# Side-chain changes in a minibinder against a Clostridium perfringens peptidase M48 domain-containing protein

The target is a peptidase M48 domain-containing protein from Clostridium perfringens.

Target sequence: MISKELSNKVKKDIKGYNYRKDIFPVIETVLKSREKLKQVHESFIAVSDNIKYKFKELFEEDLDLDIILYLGLCNGAGWATSLDNKNVVLLGIEKIIELDWCDEEDMFALIAHEIGHIWHKTKGGCFGKQKNISEKALFQLYSEGVAMLFEQLLCGDENYYHQNQEGWIDWCENNLIELKREYLLRITNSESVQDFFGDWNS

Starting binder sequence: EEEDFRSRKFRRARSLLDFLAAQAVQDLLERPDTKGDFRRYGPKSKKKQRLAKKLKLLAEDDGTDAIVRKILKALEKDEE

Predicted complex (target, then binder):
Amino acid sequence: MISKELSNKVKKDIKGYNYRKDIFPVIETVLKSREKLKQVHESFIAVSDNIKYKFKELFEEDLDLDIILYLGLCNGAGWATSLDNKNVVLLGIEKIIELDWCDEEDMFALIAHEIGHIWHKTKGGCFGKQKNISEKALFQLYSEGVAMLFEQLLCGDENYYHQNQEGWIDWCENNLIELKREYLLRITNSESVQDFFGDWNS
Amino acid sequence: EEEDFRSRKFRRARSLLDFLAAQAVQDLLERPDTKGDFRRYGPKSKKKQRLAKKLKLLAEDDGTDAIVRKILKALEKDEE
Repeated sequence: MISKELSNKVKKDIKGYNYRKDIFPVIETVLKSREKLKQVHESFIAVSDNIKYKFKELFEEDLDLDIILYLGLCNGAGWATSLDNKNVVLLGIEKIIELDWCDEEDMFALIAHEIGHIWHKTKGGCFGKQKNISEKALFQLYSEGVAMLFEQLLCGDENYYHQNQEGWIDWCENNLIELKREYLLRITNSESVQDFFGDWNS
Repeated sequence: EEEDFRSRKFRRARSLLDFLAAQAVQDLLERPDTKGDFRRYGPKSKKKQRLAKKLKLLAEDDGTDAIVRKILKALEKDEE
């Protein structure tokens, strides 16, 4: 029984939130999506068994981690973390449904990405040792890039991206030089890059 | 103006990071012995295993200064 880890994570996720304002609307949205809930659960079961096999086939290692599907309540679709000294991938049901990542392919890729972060941390020794804003920005590209290529390798699709809706990746490709230049400018000026990657302040 | 890609980025906050990060690391893996776009090799198991080994070696690089320099060079590759 691993519900203890889920209970602790849920408590942390709802800390500081207004239950009626912030939590009930999320719960109502999930309940209205019953067909997608079933799809997410079925995809999760199918993927959780298959992905460890594909990892072992490709990297010839065993995968020592837990994969937990839970009600994330305003968190992201997936997180790689440590709970009770064990590596864990957490999957937020409501965000997965919101992003329409409910089928097996999207679920597999999401889980593979988060596993990539855990795998990378077991291999490397540099996590958390960046000394300034520029080093953190460069390391962020490194860590996300390793996870993205890890994901694509496990999926068997060297061009897979979760968010290629409406031609977004084609737009990025057509603007790659400008994207690199903008990122370099921030690094040169010791400025934060978080605005370019979303409003995930902390 | 750069308004369009930032608008898409904020609406889909992870996709710009994911794309730029993947490109930077992919450039590091395209060493002289990877002539041609590896996206064209297809799903052949032998080539996947070779790429997986290269990725593992990159992941095992635990020198912060070395990693930072490698990513910076990848970002500067087409800068002129």

All structures and outcomes here are computed predictions, and real binding may differ.

## 1. Leucine in place of Arg6

Leucine in place of Arg6, in the binder's opening loop, is predicted to diminish binding. Arginine forms a salt bridge with target Glu182, whereas leucine finds no lasting partner. Losing that attraction apparently outweighs any relief from repulsion by target Arg186.

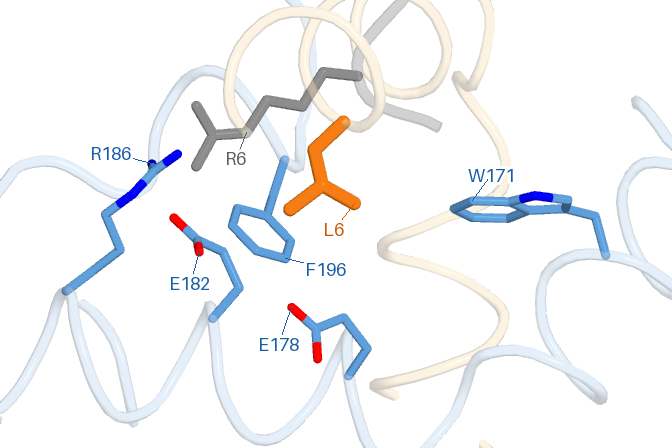
Leucine (orange) in place of binder Arg6 (gray), with target residues including Glu182 and Arg186 in blue. Dashes in these pictures mark polar contacts in a single prediction; the text counts only contacts that most of the models share.

## 2. Leucine in place of Phe38

With leucine in place of Phe38, a binder loop residue, computed binding stays about level. Leucine keeps the contact with target Glu158 and adds Leu153 and Gly156, without evident benefit. The starting design remains the baseline.

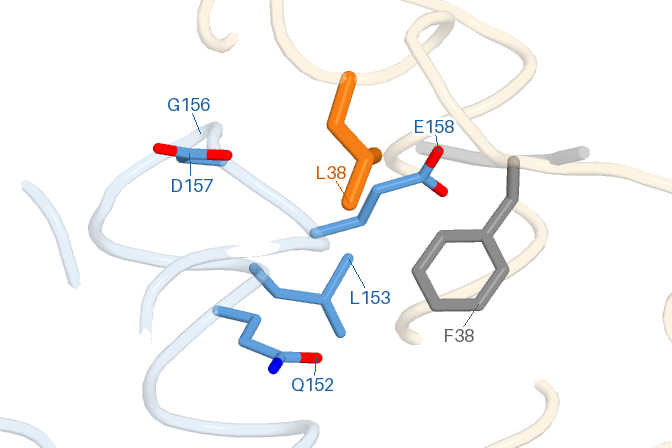
Leucine in place of Phe38 near target Leu153, Gly156 and Glu158, with the old binder overlaid on the new pose.

## 3. Proline in place of Leu75

Proline in place of Leu75, in binder helix 3, makes the modelled interaction far weaker. Leucine rests against target Leu141, Lys180, Tyr183 and Leu184; with proline, the binder cannot be placed reliably. Proline lacks a backbone hydrogen-bond donor and probably disturbs the helix while removing hydrophobic bulk.

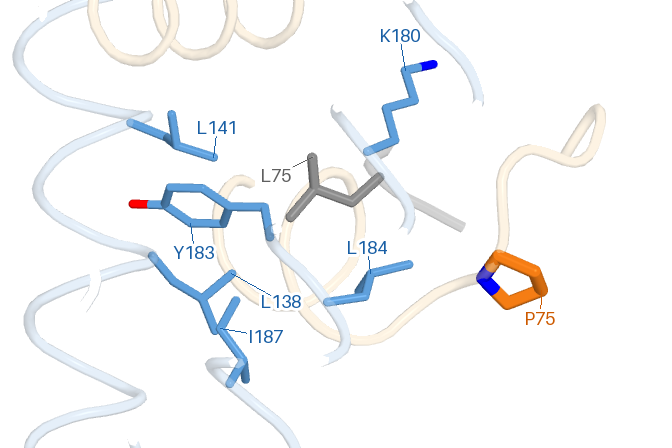
Proline in place of Leu75, overlaid on the earlier pose beside target Leu141, Tyr183 and Leu184.

## 4. Lysine in place of Leu16

With lysine in place of Leu16, in binder helix 1, computed binding goes up. Lysine retains the contacts with target Leu179 and Phe196, adds Trp168 and forms a salt bridge with Glu182, which binder Arg6 releases as the pose shifts. A hydrocarbon stem with a charged tip plausibly suits this hydrophobic patch and its acidic rim. This variant becomes the baseline.

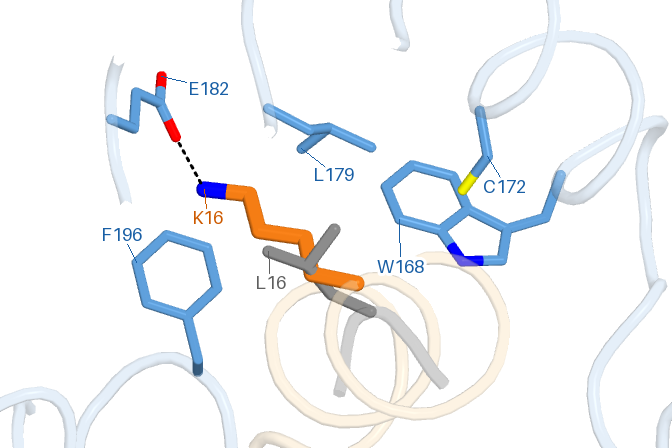
Lysine in place of Leu16, with target Trp168, Leu179, Glu182 and Phe196.

## 5. Alanine in place of Leu58

Alanine in place of Leu58, in binder helix 2, is predicted to diminish binding greatly. Leucine lies against target Tyr142 and hydrogen-bonds to it through the backbone, while alanine only grazes it. The binder shifts, losing contacts with target Met148 and His120, so a methyl group may be too small here.

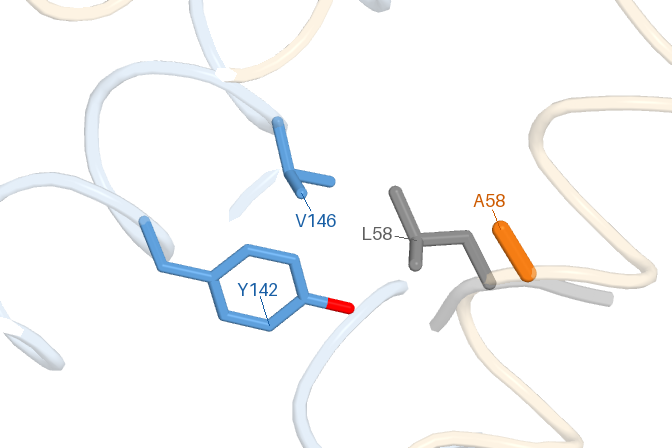
Alanine in place of Leu58, with target Tyr142 and Val146.

## 6. Changes at positions 4, 59, 71 and 74

The binder receives asparagine in place of Asp4, aspartate in place of Ala59, tyrosine in place of Ile71 and glutamate in place of Ala74. Computed binding goes down sharply, and no reliable pose emerges. Aspartate may bury a charge where Ala59 meets target Trp119 and His120, or tyrosine may crowd target Leu138, Leu141 and Tyr142, but neither change is isolated.

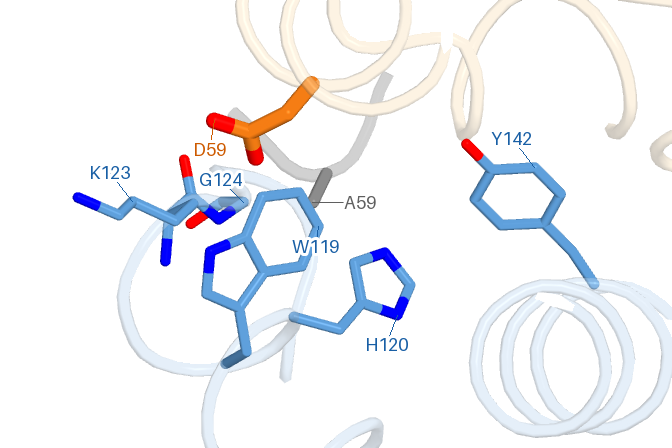
Aspartate in place of Ala59, with target Trp119, His120 and Tyr142.

## 7. Changes at positions 1, 44, 58 and 76

Aspartate in place of Glu1, glutamate in place of Lys44, valine in place of Leu58 and arginine in place of Glu76 leave the modelled interaction much the same. Binder position 76 still touches target Leu184. Valine, like alanine, nearly loses target Tyr142, so that loss alone cannot explain variant 5. Valine's extra bulk or the accompanying changes may compensate. The baseline stands.

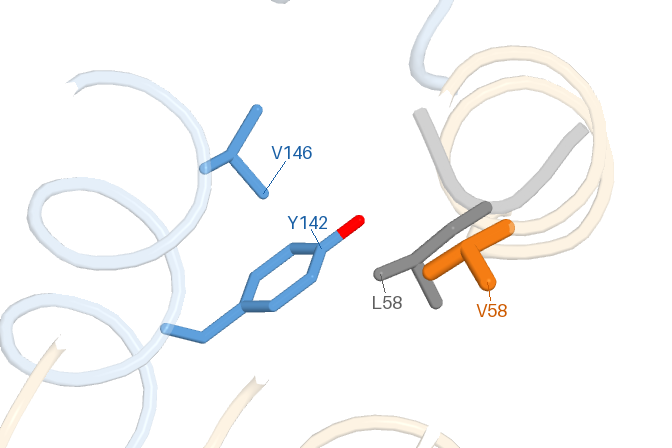
Valine in place of Leu58, with target Tyr142 and Val146.

## 8. Asparagine in place of Arg31

Asparagine in place of Arg31, in a binder loop, hardly alters computed binding and is not kept. A salt bridge with target Glu158 disappears, suggesting that this pair contributes little, perhaps because water competes for both charges.

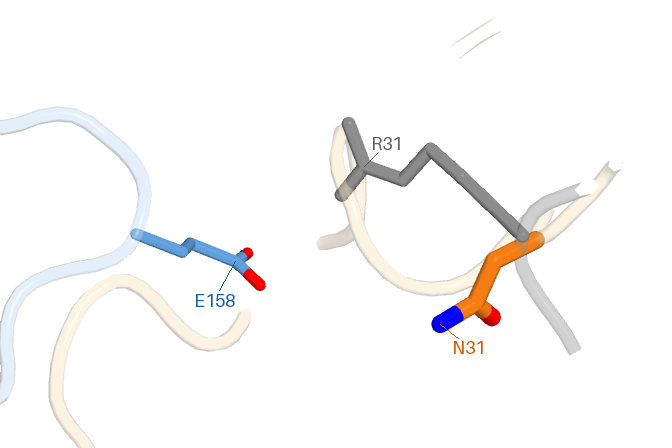
Asparagine in place of Arg31, with target Glu158.

## 9. Leucine in place of Phe38, with Lys16 present

On the current baseline, leucine in place of Phe38 again leaves predicted binding about the same. Phenylalanine here touches target Gln152, Leu153 and Gly156 through Glu158, while leucine keeps only Glu158. Packing at this loop position seems to matter little, and phenylalanine stays.

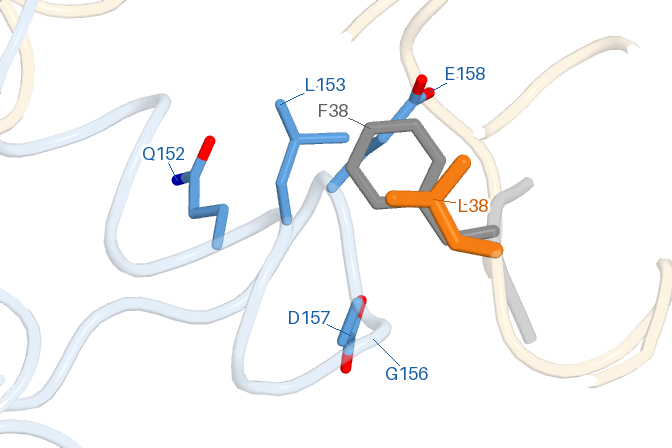
Leucine in place of Phe38, with target Gln152, Leu153 and Glu158.

## 10. Changes at positions 1, 18, 21 and 75

With arginine in place of Glu1, alanine in place of Asp18, lysine in place of Ala21 and valine in place of Leu75, the modelled interaction gets much weaker. The pose becomes uncertain. In the baseline, binder Ala21 sits against target Leu141 and Glu144, where lysine may not fit. Shortening binder positions 18 and 75 could also cost packing.

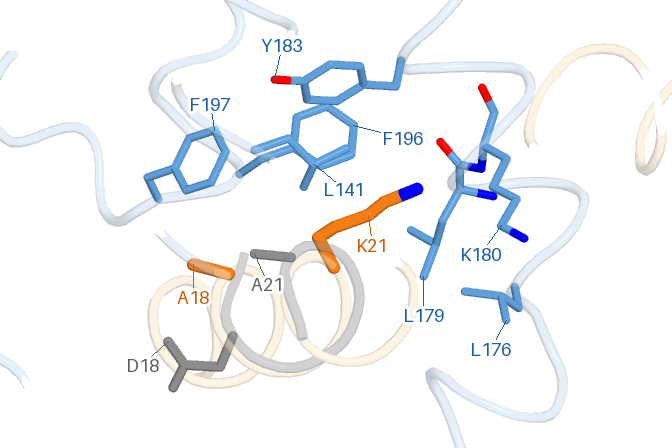
Lysine in place of Ala21 and alanine in place of Asp18, with target Leu141, Tyr183 and Phe197.

## 11. Lysine in place of Leu20

Lysine in place of Leu20, in binder helix 1, sends computed binding steeply down. The position loses target Leu141, Tyr183 and Phe196, and lysine settles by Leu176 and the like-charged Lys180. Binder Lys16 also loses its salt bridge in the shifted pose. Unlike position 16, this hydrophobic site apparently offers a positive charge no partner.

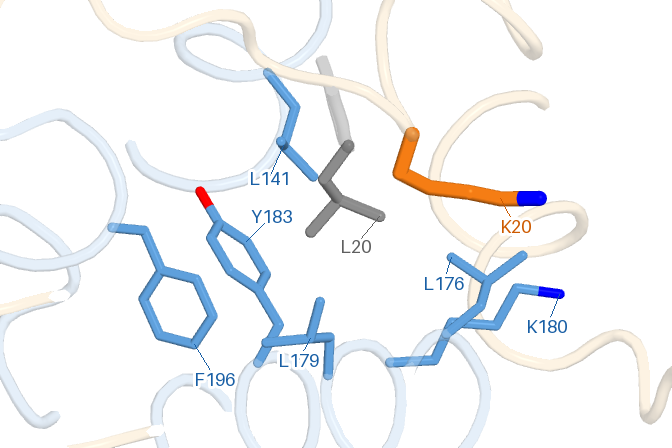
Lysine in place of Leu20, with target Leu141, Lys180, Tyr183 and Phe196.

## 12. Changes at positions 13, 42, 55 and 71

Together, lysine in place of Ala13, proline in place of Gly42, alanine in place of Leu55 and methionine in place of Ile71 are predicted to boost binding. In the binder's loops, Lys13 only brushes the target and Pro42 makes no stable contact. Ala55 keeps target Leu149 and Phe150 but gives up Trp119, Val146 and Leu153, while Met71 retains target Leu138, Leu141 and Tyr142.

The binder resettles, bringing its Leu17 against target Tyr183, its Leu20 against target Leu179 and its Gln23 into a hydrogen bond with target Tyr161. Better seating of helix 1 may explain the gain, though no single change can be credited. All four enter the baseline.

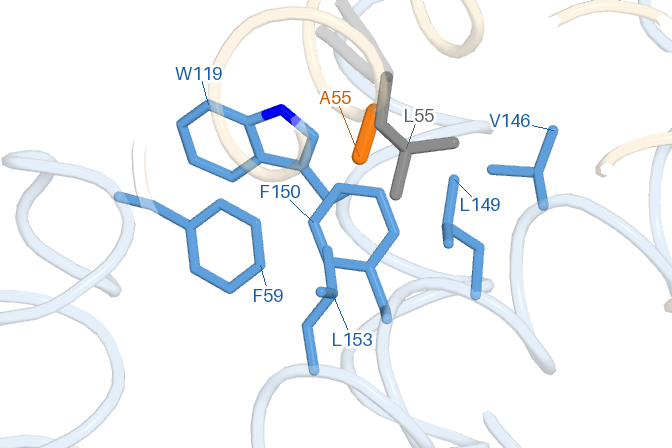
Alanine in place of Leu55, with target Trp119, Val146, Leu149 and Phe150.

## 13. Changes at positions 11, 12, 26 and 76

Glycine in place of Arg11, lysine in place of Arg12, lysine in place of Gln26 and leucine in place of Glu76 leave computed binding essentially unchanged. Contact with target His113 passes from binder position 11 to 12. Binder Lys26 preserves hydrogen bonds to target Gln152 and Glu158, and Leu76 still meets target Leu184. These seemingly even exchanges are not carried forward.

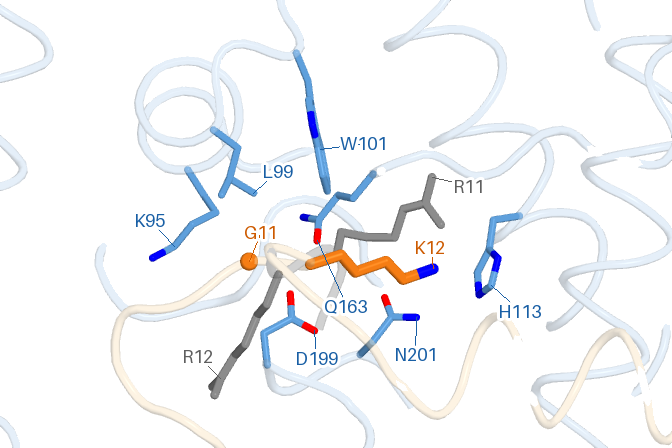
Lysine in place of Arg12 and glycine in place of Arg11, with target Trp101, His113 and Asp199.

## 14. Lysine in place of Asp18

With lysine in place of Asp18, in binder helix 1, the modelled interaction gets weaker. Lysine removes a like-charge pairing with target Glu144, keeps Met148 and adds His113, so local contacts do not explain the result. The cost may lie elsewhere, as binder Leu58 loses packing against target Tyr142 and binder Thr64 loses target Gln130 and Glu135.

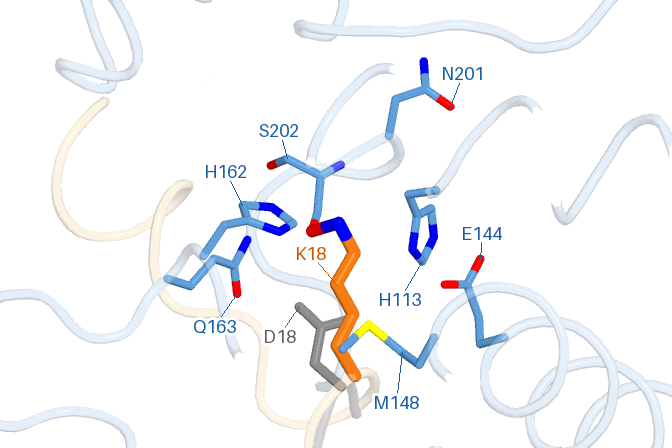
Lysine in place of Asp18, with target His113, Glu144 and Met148.

## 15. Changes at positions 10, 16, 58 and 75

Tyrosine in place of each of Phe10, Lys16 and Leu75, with isoleucine in place of Leu58, is predicted to diminish binding severely. Binder positions 16 and 58 keep their packing partners, and position 10 has little contact to lose. Tyr75, however, loses target Leu141 and Tyr183 as the pose shifts. Its ring may fit poorly, although the other changes could contribute.

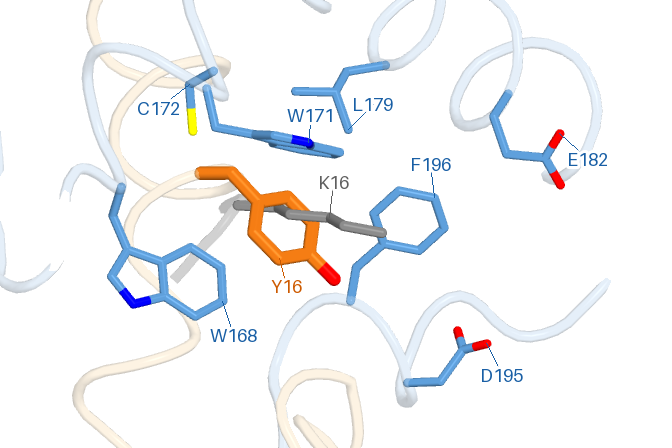
Tyrosine in place of Lys16, with target Trp168, Trp171, Leu179 and Phe196.

## 16. Changes at positions 1, 3, 18 and 19

This variant has glutamine in place of Glu1, tyrosine in place of Glu3, arginine in place of Asp18 and proline in place of Phe19, and computed binding goes far down. Binder positions 1 and 3 remain without lasting contacts, and Arg18 loses target Met148. Pro19 forfeits the ring's packing against target Tyr161, Ile169, Cys172, Glu173 and Leu176 and may distort helix 1, making it a likely but unproven cause.

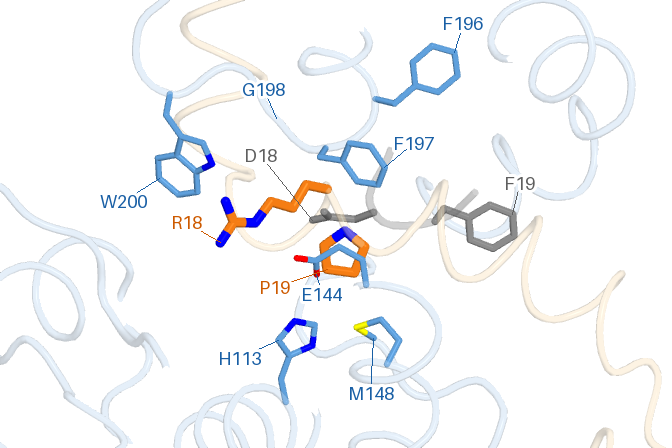
Proline in place of Phe19 and arginine in place of Asp18 near target Glu144 and Met148, with the old binder overlaid on the new pose.

## The final design and what the predictions favor

The best design is variant 12, whose modelled interaction is far stronger than the starting design's. It carries Lys13, Lys16, Pro42, Ala55 and Met71.

Final binder sequence: EEEDFRSRKFRRKRSKLDFLAAQAVQDLLERPDTKGDFRRYPPKSKKKQRLAKKAKLLAEDDGTDAIVRKMLKALEKDEE

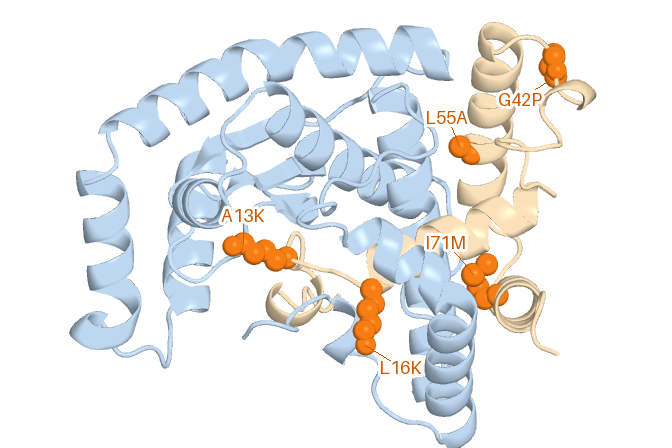
The final complex, with the target pale blue, the binder pale orange and side chains that differ from the start as orange spheres.

The predictions favor a largely hydrophobic face spread over three binder helices. Phe19 covers the target surface around Tyr161 and Leu176, while the binder's Leu17, Leu20, Met71 and Leu75 converge on target Leu141. Binder Leu58 meets target Tyr142 and appears to need more bulk than alanine. Lysine is favored over leucine at position 16, although its salt bridge to target Glu182 is absent from the final pose. Alanine is accommodated at binder positions 21, 55 and 59, on evidence from combined changes only, and loop positions 31 and 38 tolerate the changes tried.

The predictions disfavor lysine at binder positions 18 and 20, alanine at 58, proline at 75 and, in the starting design, leucine at 6. Less certainly, they argue against proline at 19, tyrosine at 75 and larger, charged side chains at 21 and 59.